# Editing a minibinder against a ClpA/ClpB-like protein

The starting design is a helical minibinder of 69 residues that lays its first helix across a ClpA/ClpB-like protein from Microbacterium. Structures and outcomes alike are computed, with nothing measured in the lab.

Target sequence: MESIARFRSTMTTAGRVAATEKSPVSAEHVAFALASESAAEHPVAGRVREYGDLRGWGSGDERRGLAERIGLRRRPACEPTLQREIERAAAGGDPDVRAVLRSMHRRGELVDLSEFVSASGLDLAGWLGADDD

Starting binder: SKKGLLSDDEAYSQAVMNLFYIFDKFDGDVKNPKFQELLDEMLKDFKENYSDESYERLLKYVNAELAAA

Computed backbone of the complex, before any changes:
Amino acid sequence: MESIARFRSTMTTAGRVAATEKSPVSAEHVAFALASESAAEHPVAGRVREYGDLRGWGSGDERRGLAERIGLRRRPACEPTLQREIERAAAGGDPDVRAVLRSMHRRGELVDLSEFVSASGLDLAGWLGADDD
Amino acid sequence: SKKGLLSDDEAYSQAVMNLFYIFDKFDGDVKNPKFQELLDEMLKDFKENYSDESYERLLKYVNAELAAA
């Protein structure tokens, strides 16, 4: 199904980002991956990309090439809360990255990103609730 | 030793991330021999190094994803 393929692609990108900073995959990595895959320029997605750029997450096609050559054992695990939410989404049948992120936001796992977005007068939760975009 | 590398929960989560990666790399073509080879290698490595309970949990997830593909 198309939504499952998109979910996996976003999670793969998030894993690549986490690997470059040698950390578990967090909700912030997933949000950055989603924003980076947006075809349309959305103001919130732009702020999310900026947040990640300030953290060095957007650097380098070279890093992407290296990450693609790394064996399976070097892929990072997810933080426990994120992993549990991924499993809940999978059990529901049609996983959706935005739904996972909305849940993580409710759980307080996106506070720093939300504050960064709000500093520009924008609303992270609004972007995560835009199912058709 | 097999059990000193990661906790069972961390290993499970890493395996799910590996699954996402190989599905994405092969565009969900589960019949591709290289996909099957990587999947089998991942499962064998996991079975050899982690608890039977965690392996059963992973296998259940993998079978569900294969059925959906």

Midway along that helix, binder Met17 and Phe20 share a largely hydrophobic patch formed by target Phe7, Arg8, Met11, Cys78 and Ile86. Binder Ser13, Gln14 and Asn18 hydrogen-bond to the target backbone between Leu72 and Cys78. From the binder's third helix, Arg57 and Glu65 form salt bridges with target Glu87 and Arg8, respectively.

## Trial 1: N18F + Y21Q

Following N18F + Y21Q, predicted binding is sharply reduced. Binder Asn18 hydrogen-bonds to the backbone of target Leu72, and both it and Tyr21 pack against Leu72 and Arg75. Phenylalanine cannot make that bond and only grazes the target, while Gln21 keeps Arg75 alone. Both edits loosen the hold on Leu72, so either could be responsible.

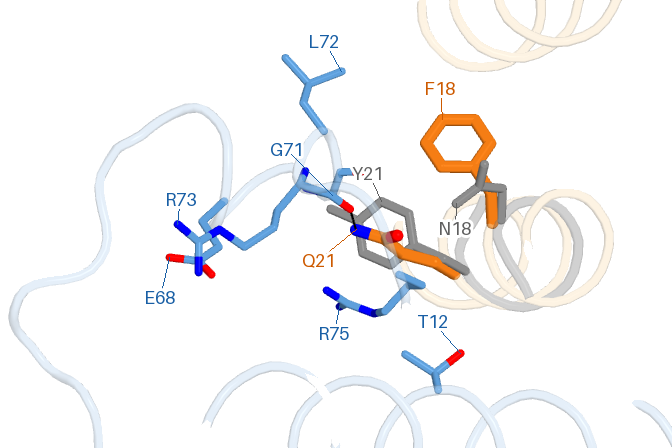
N18F + Y21Q near target Leu72, Arg73 and Arg75, with old side chains gray, new ones orange and target residues blue. Here and below, any dashes link polar atoms that lie close in one sampled model; the text goes by what most predictions agree on, which may be fewer bonds.

## Trial 2: E10L + D24S

Computationally, the binder carrying E10L + D24S compares very poorly with the starting design. Binder Glu10 only brushes target Ala77, while Asp24 rests against target Ser9. The variant has no reliable placement, so its contacts cannot be read. Losing two negative charges may matter on this arginine-rich target.

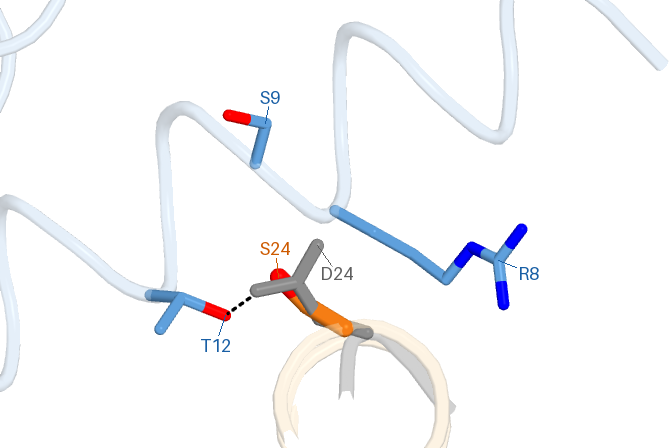
D24S beside target Arg8, Ser9 and Thr12.

## Trial 3: G28D

The G28D variant is predicted to be a much weaker binder, with no dependable pose. Binder Gly28 lies in a loop and makes no steady target contact, so the contacts offer no explanation. The turn may need glycine's backbone freedom.

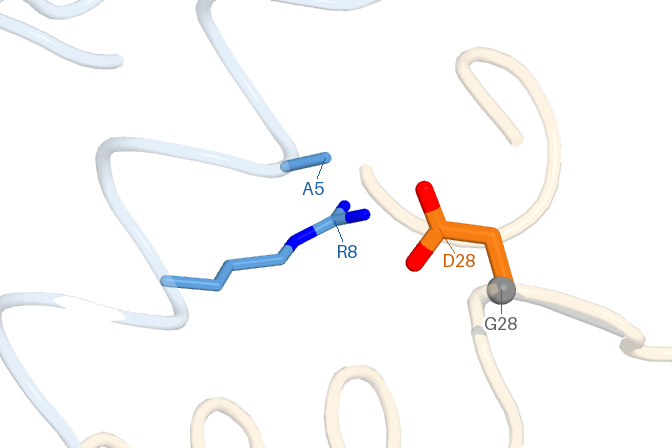
G28D laid onto the earlier design's pose, near target Ala5 and Arg8.

## Trial 4: V62T + E65Q

With V62T + E65Q, predicted binding is enhanced, and this becomes the best design so far. Both edits lie in the third helix. Position 62 has no steady target contact before or after, while position 65 trades its salt bridge with target Arg8 for a hydrogen bond. Elsewhere, binder Gln14 gains packing on target Arg73, and binder Asn18 loses it on target Arg75. A neutral amide appears sufficient beside Arg8, although neither edit can be credited alone.

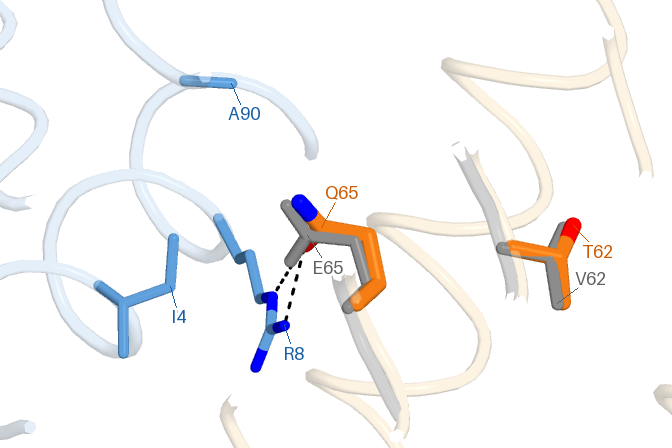
V62T + E65Q with target Ile4, Arg8 and Ala90.

## Trial 5: S13R + D24G

The binder carrying S13R + D24G fares far worse in the prediction than the best design so far, and its position becomes uncertain. Binder Ser13 fits against target Ala77 and Gln83, hydrogen-bonding to Gln83 and the Cys78 backbone. Arginine is probably too long for that niche. Glycine, meanwhile, removes the side chain that meets target Ser9 and may destabilize the helix.

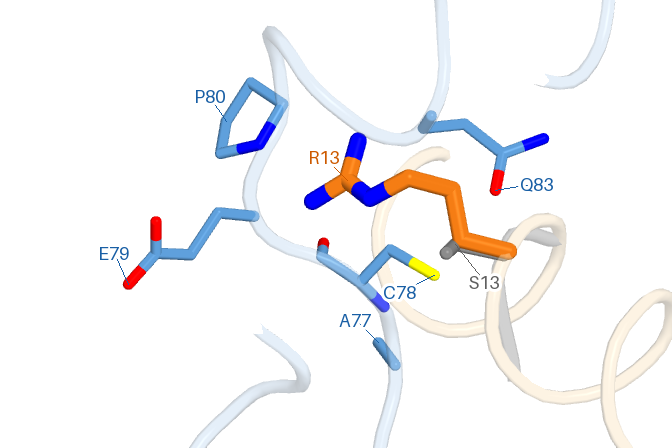
S13R laid onto the earlier design's pose, among target Ala77, Cys78 and Gln83.

## Trial 6: D24K + L38A

The D24K + L38A variant is expected to bind much more weakly, and no convincing complex emerges. Lysine reverses the charge beside target Ser9, close to Arg8. Alanine shortens binder Leu38, which reaches from the second helix to pack on target Leu72. Charge repulsion and lost hydrophobic packing are both plausible causes.

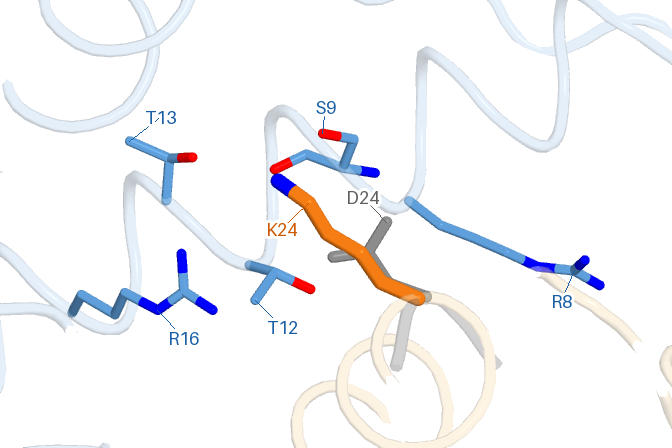
D24K laid onto the earlier design's pose, near target Arg8, Ser9, Thr12 and Arg16.

## Trial 7: F20N + F23L

After F20N + F23L, predicted binding falls steeply. Binder Phe20 lies against target Phe7, Arg8, Met11 and Ile86, with binder Phe23 also covering Arg8. The variant cannot be placed with confidence. A small polar asparagine seems ill suited to that greasy patch, though losing the Phe23 ring may contribute.

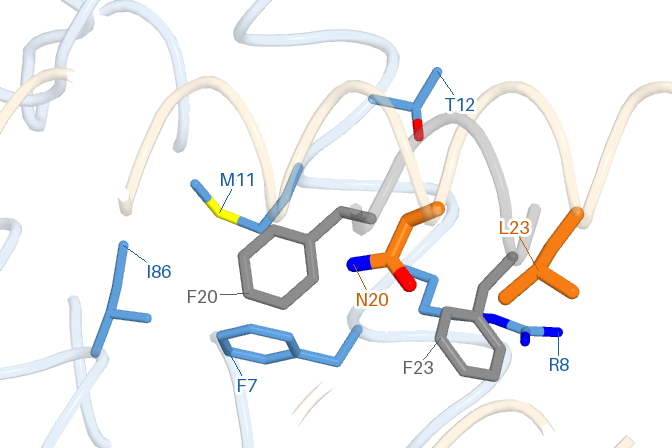
F20N + F23L facing target Phe7, Arg8, Met11 and Ile86.

## Trial 8: Y12L + I22L

Computationally, Y12L + I22L compares very unfavorably with the best design so far. Binder Tyr12 lightly touches target Gln83 and Glu87, whereas leucine skims only Glu87. Leu22 gives up the packing that Ile22 has on target Leu72. New contacts of binder Asn18 with target Arg75 and binder Tyr61 with target Glu87 do not compensate. These modest shifts hardly explain so large a drop.

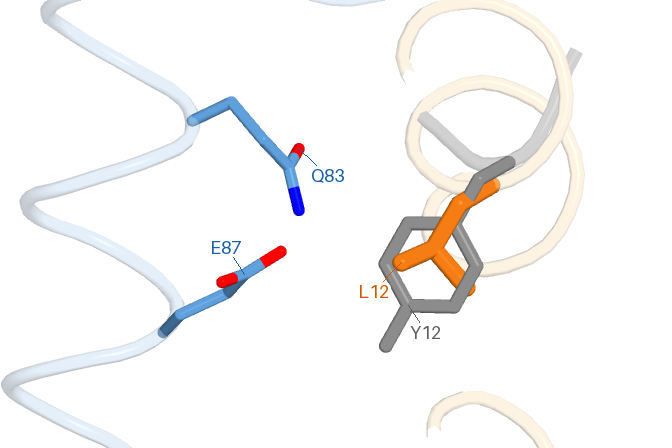
Y12L beside target Gln83 and Glu87.

## Trial 9: E10F

The E10F variant is a weaker binder in the prediction. The ring packs on target Ala77, which the glutamate hardly reaches, and binder Asn18 regains target Arg75. Added contact therefore brings no benefit here. The glutamate's charge or its affinity for water may be worth more at this edge.

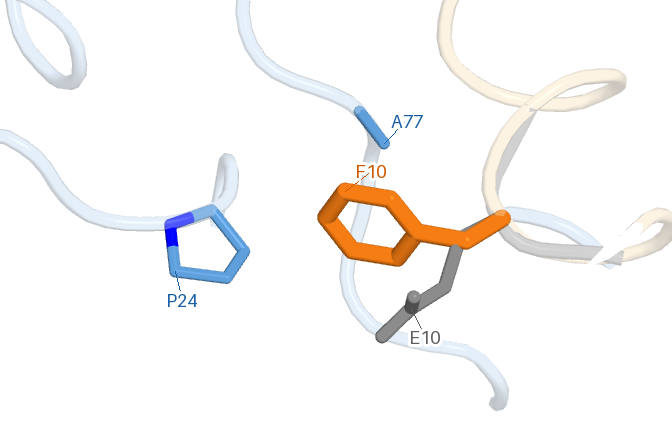
E10F near target Pro24 and Ala77.

## Trial 10: S13F + D45W

Following S13F + D45W, modelled binding is greatly reduced, with no trustworthy pose. Phenylalanine puts bulk into the niche of binder Ser13 and cannot supply its hydrogen bonds. Tryptophan removes the salt bridge from binder Asp45, in the second helix, to target Arg73. Either loss could account for the result.

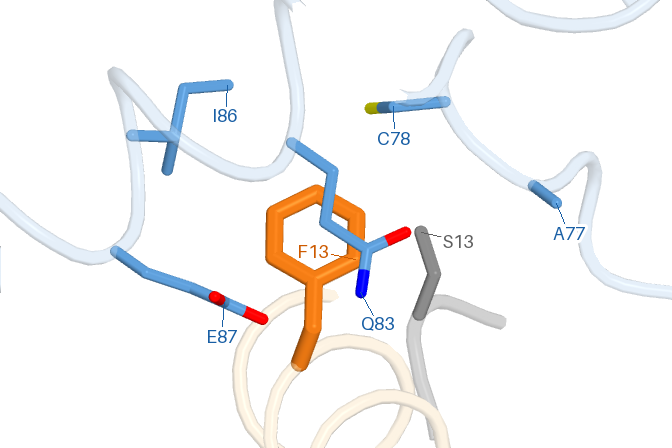
S13F among target Ala77, Cys78, Gln83 and Ile86.

## Trial 11: Y21D + F23Q

The binder carrying Y21D + F23Q is computed to bind far less well than the best design so far. Binder Tyr21 covers target Thr12, Leu72 and Arg75, and Phe23 covers target Arg8. With both rings gone, the binder finds no settled position. Flat aromatic faces probably suit these arginines better than small polar groups do.

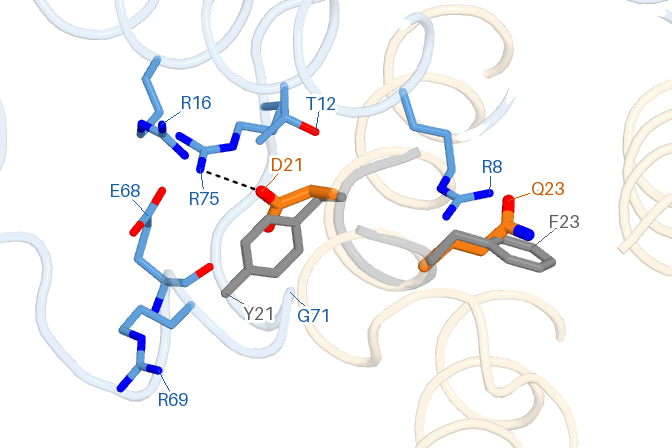
Y21D + F23Q with target Arg8, Thr12 and Arg75.

## Trial 12: S13P

The S13P variant is predicted to be a far weaker binder. Proline still packs on target Ala77 and Gln83, but the hydrogen bonds to Gln83 and the Cys78 backbone disappear. A new bond from binder Tyr12 to target Glu87 and packing of binder Asn18 on target Arg75 do not rescue it. This lone edit suggests that the serine hydroxyl matters, though proline may also strain the helix.

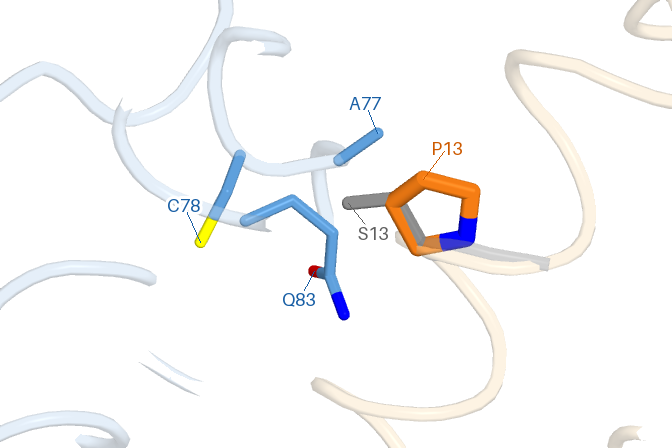
S13P against target Ala77, Cys78 and Gln83.

## Trial 13: I22F + N49Q

With I22F + N49Q, predicted binding is essentially unaltered, and the edits are not kept. Position 22 loses target Leu72, and the faint contact at position 49 moves from target Arg73 to Arg74. Binder Gln14 lets go of target Arg73, binder Asn18 switches its backbone partner from target Leu72 to Arg75, and binder Tyr12 bonds to target Glu87. The Ile22 contact looks dispensable, which tentatively points to Y12L in trial 8.

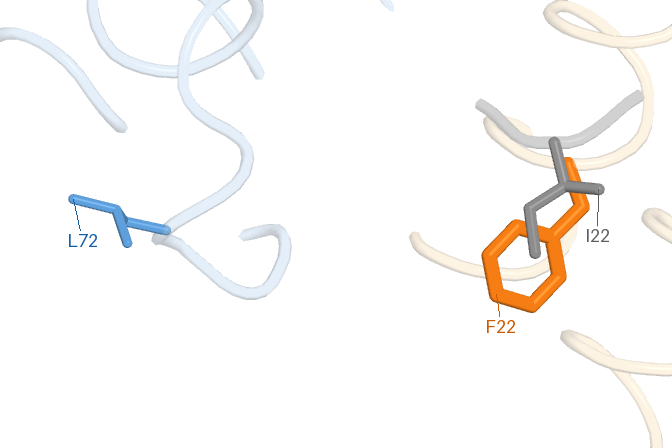
I22F near target Leu72.

## Trial 14: F20Y

Computationally, the binder carrying F20Y binds comparably to the best design so far, so Phe20 stays. Tyrosine packs on the same target residues: Phe7, Arg8, Met11 and Ile86. The patch seems to need the ring and to tolerate a hydroxyl without rewarding it.

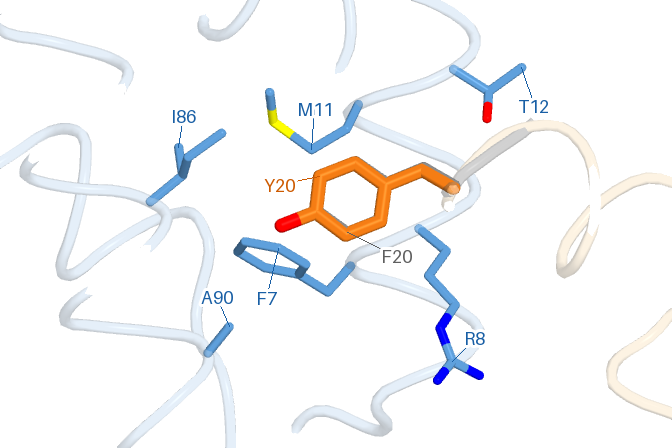
F20Y against target Phe7, Arg8, Met11 and Ile86.

## Trial 15: Y61F

The Y61F variant is predicted to be a stronger binder and becomes the best design so far, retaining V62T + E65Q. Binder Tyr61 packs on target Ala90, and phenylalanine adds Glu87. Binder Phe20 now reaches Ala90 too, binder Gln65 hydrogen-bonds to its backbone, and binder Tyr12 bonds to target Glu87. Removing the hydroxyl probably lets the binder settle more closely against this target helix.

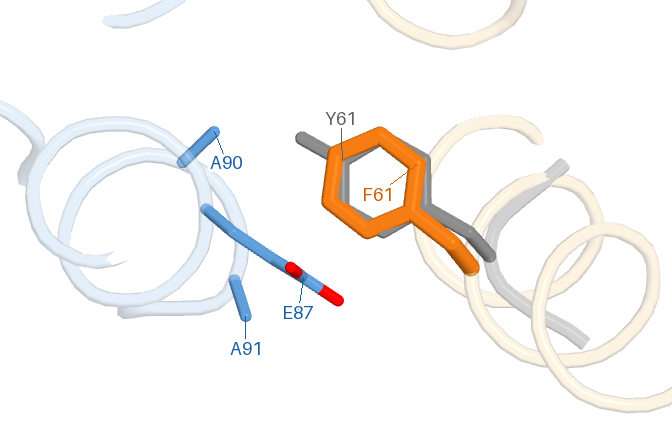
Y61F beside target Glu87, Ala90 and Ala91.

## Trial 16: F23E + M42F

Following F23E + M42F, predicted binding drops heavily and the pose becomes unreliable. Glutamate could in principle pair with target Arg8, but it removes the ring that packs there. Binder Met42 only grazes target Leu72, and a rigid phenylalanine may crowd its surroundings. The two effects cannot be separated.

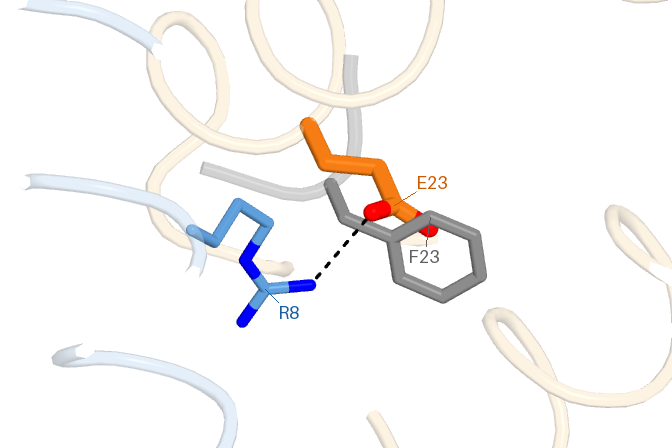
F23E beside target Arg8.

## Trial 17: S13P + Y21N

In the prediction, S13P + Y21N falls far short of the best design so far. Proline again forfeits the hydrogen bonds of Ser13. Asn21 packs on and hydrogen-bonds to target Arg75, and binder Asn18 gains a bond to that residue's backbone, but positions 21 and 22 both lose target Leu72. Since S13P alone is already very costly, this says little about Y21N.

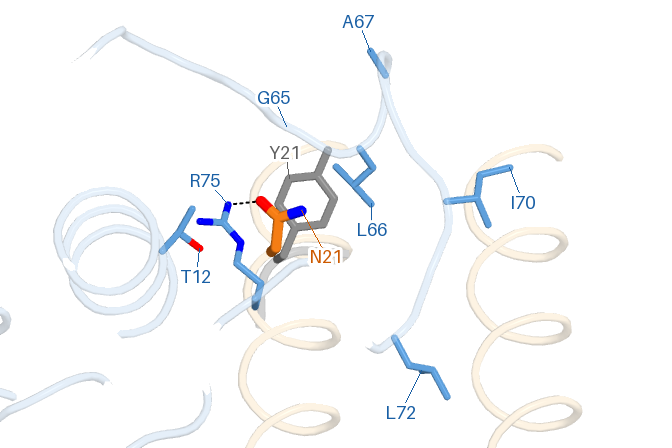
Y21N near target Thr12, Leu72 and Arg75.

## Trial 18: M17Y + N18I

The M17Y + N18I variant is expected to be a much weaker binder, with no credible placement. Binder Met17 fits against target Met11 and Cys78, where a stiff tyrosine may not be accommodated. Isoleucine cannot reproduce the bond from binder Asn18 to the target Leu72 backbone, a loss shared with trial 1.

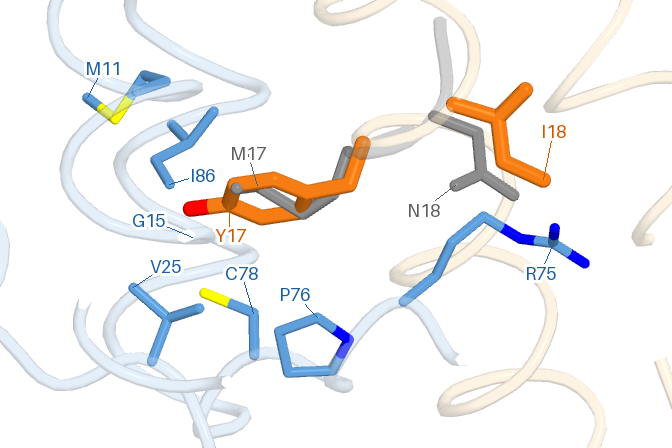
M17Y + N18I among target Met11, Val25, Arg75 and Cys78.

## Trial 19: F61H

After F61H, predicted binding is strongly reduced. Histidine makes only glancing contact with target Glu87 and Ala90, and binder Phe20 and Gln65 both lose Ala90. With tyrosine also below phenylalanine, this position appears to prefer a fully nonpolar ring.

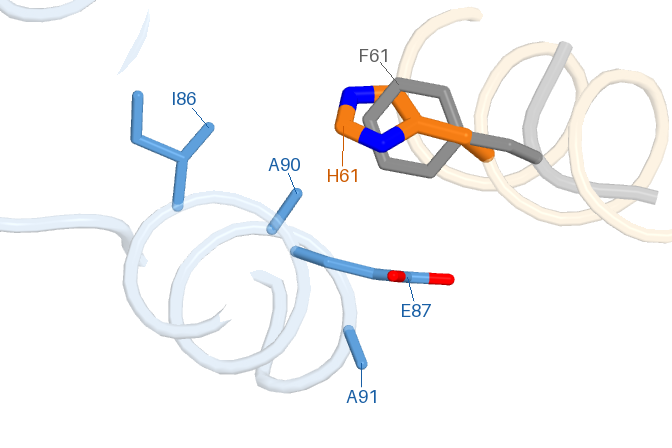
F61H near target Ile86, Glu87, Ala90 and Ala91.

## The final design

The best design overall carries Y61F + V62T + E65Q, all in the third helix. It is predicted to bind far better than the starting design, with a confidently modelled interface.

Final binder: SKKGLLSDDEAYSQAVMNLFYIFDKFDGDVKNPKFQELLDEMLKDFKENYSDESYERLLKFTNAQLAAA

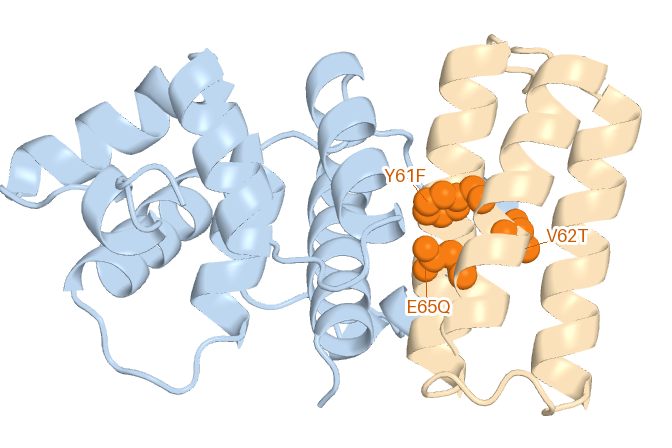
The whole final complex, with the target pale blue, the binder pale orange and the side chains that differ from the start as orange spheres.

## What this target wants from a binder

The predictions favor a first helix with a hydrophobic center and polar anchors. Binder position 20 takes phenylalanine or tyrosine against target Phe7, Arg8 and Met11, with flexible Met17 alongside. Small, hydrogen-bonding Ser13 suits target Cys78 and Gln83, while the amides of Gln14 and Asn18 hold the target backbone around Leu72 and Arg75. Binder Tyr12, Tyr21, Phe23 and Asp24 also seem worth keeping, although they, like Met17 and Asn18, are only changed in paired edits.

In the third helix, the predictions favor phenylalanine at position 61 against target Glu87 and Ala90, and Gln65, together with Thr62, for the approach to target Arg8. Binder Arg57 retains its salt bridge to target Glu87 but is untested.

The predictions disfavor proline at binder position 13, histidine at 61, phenylalanine at 10 and aspartate in place of Gly28. With less certainty, they also argue against bulky residues at 13, hydrophobic replacements for Asn18, and exchanging the interface rings for small polar side chains.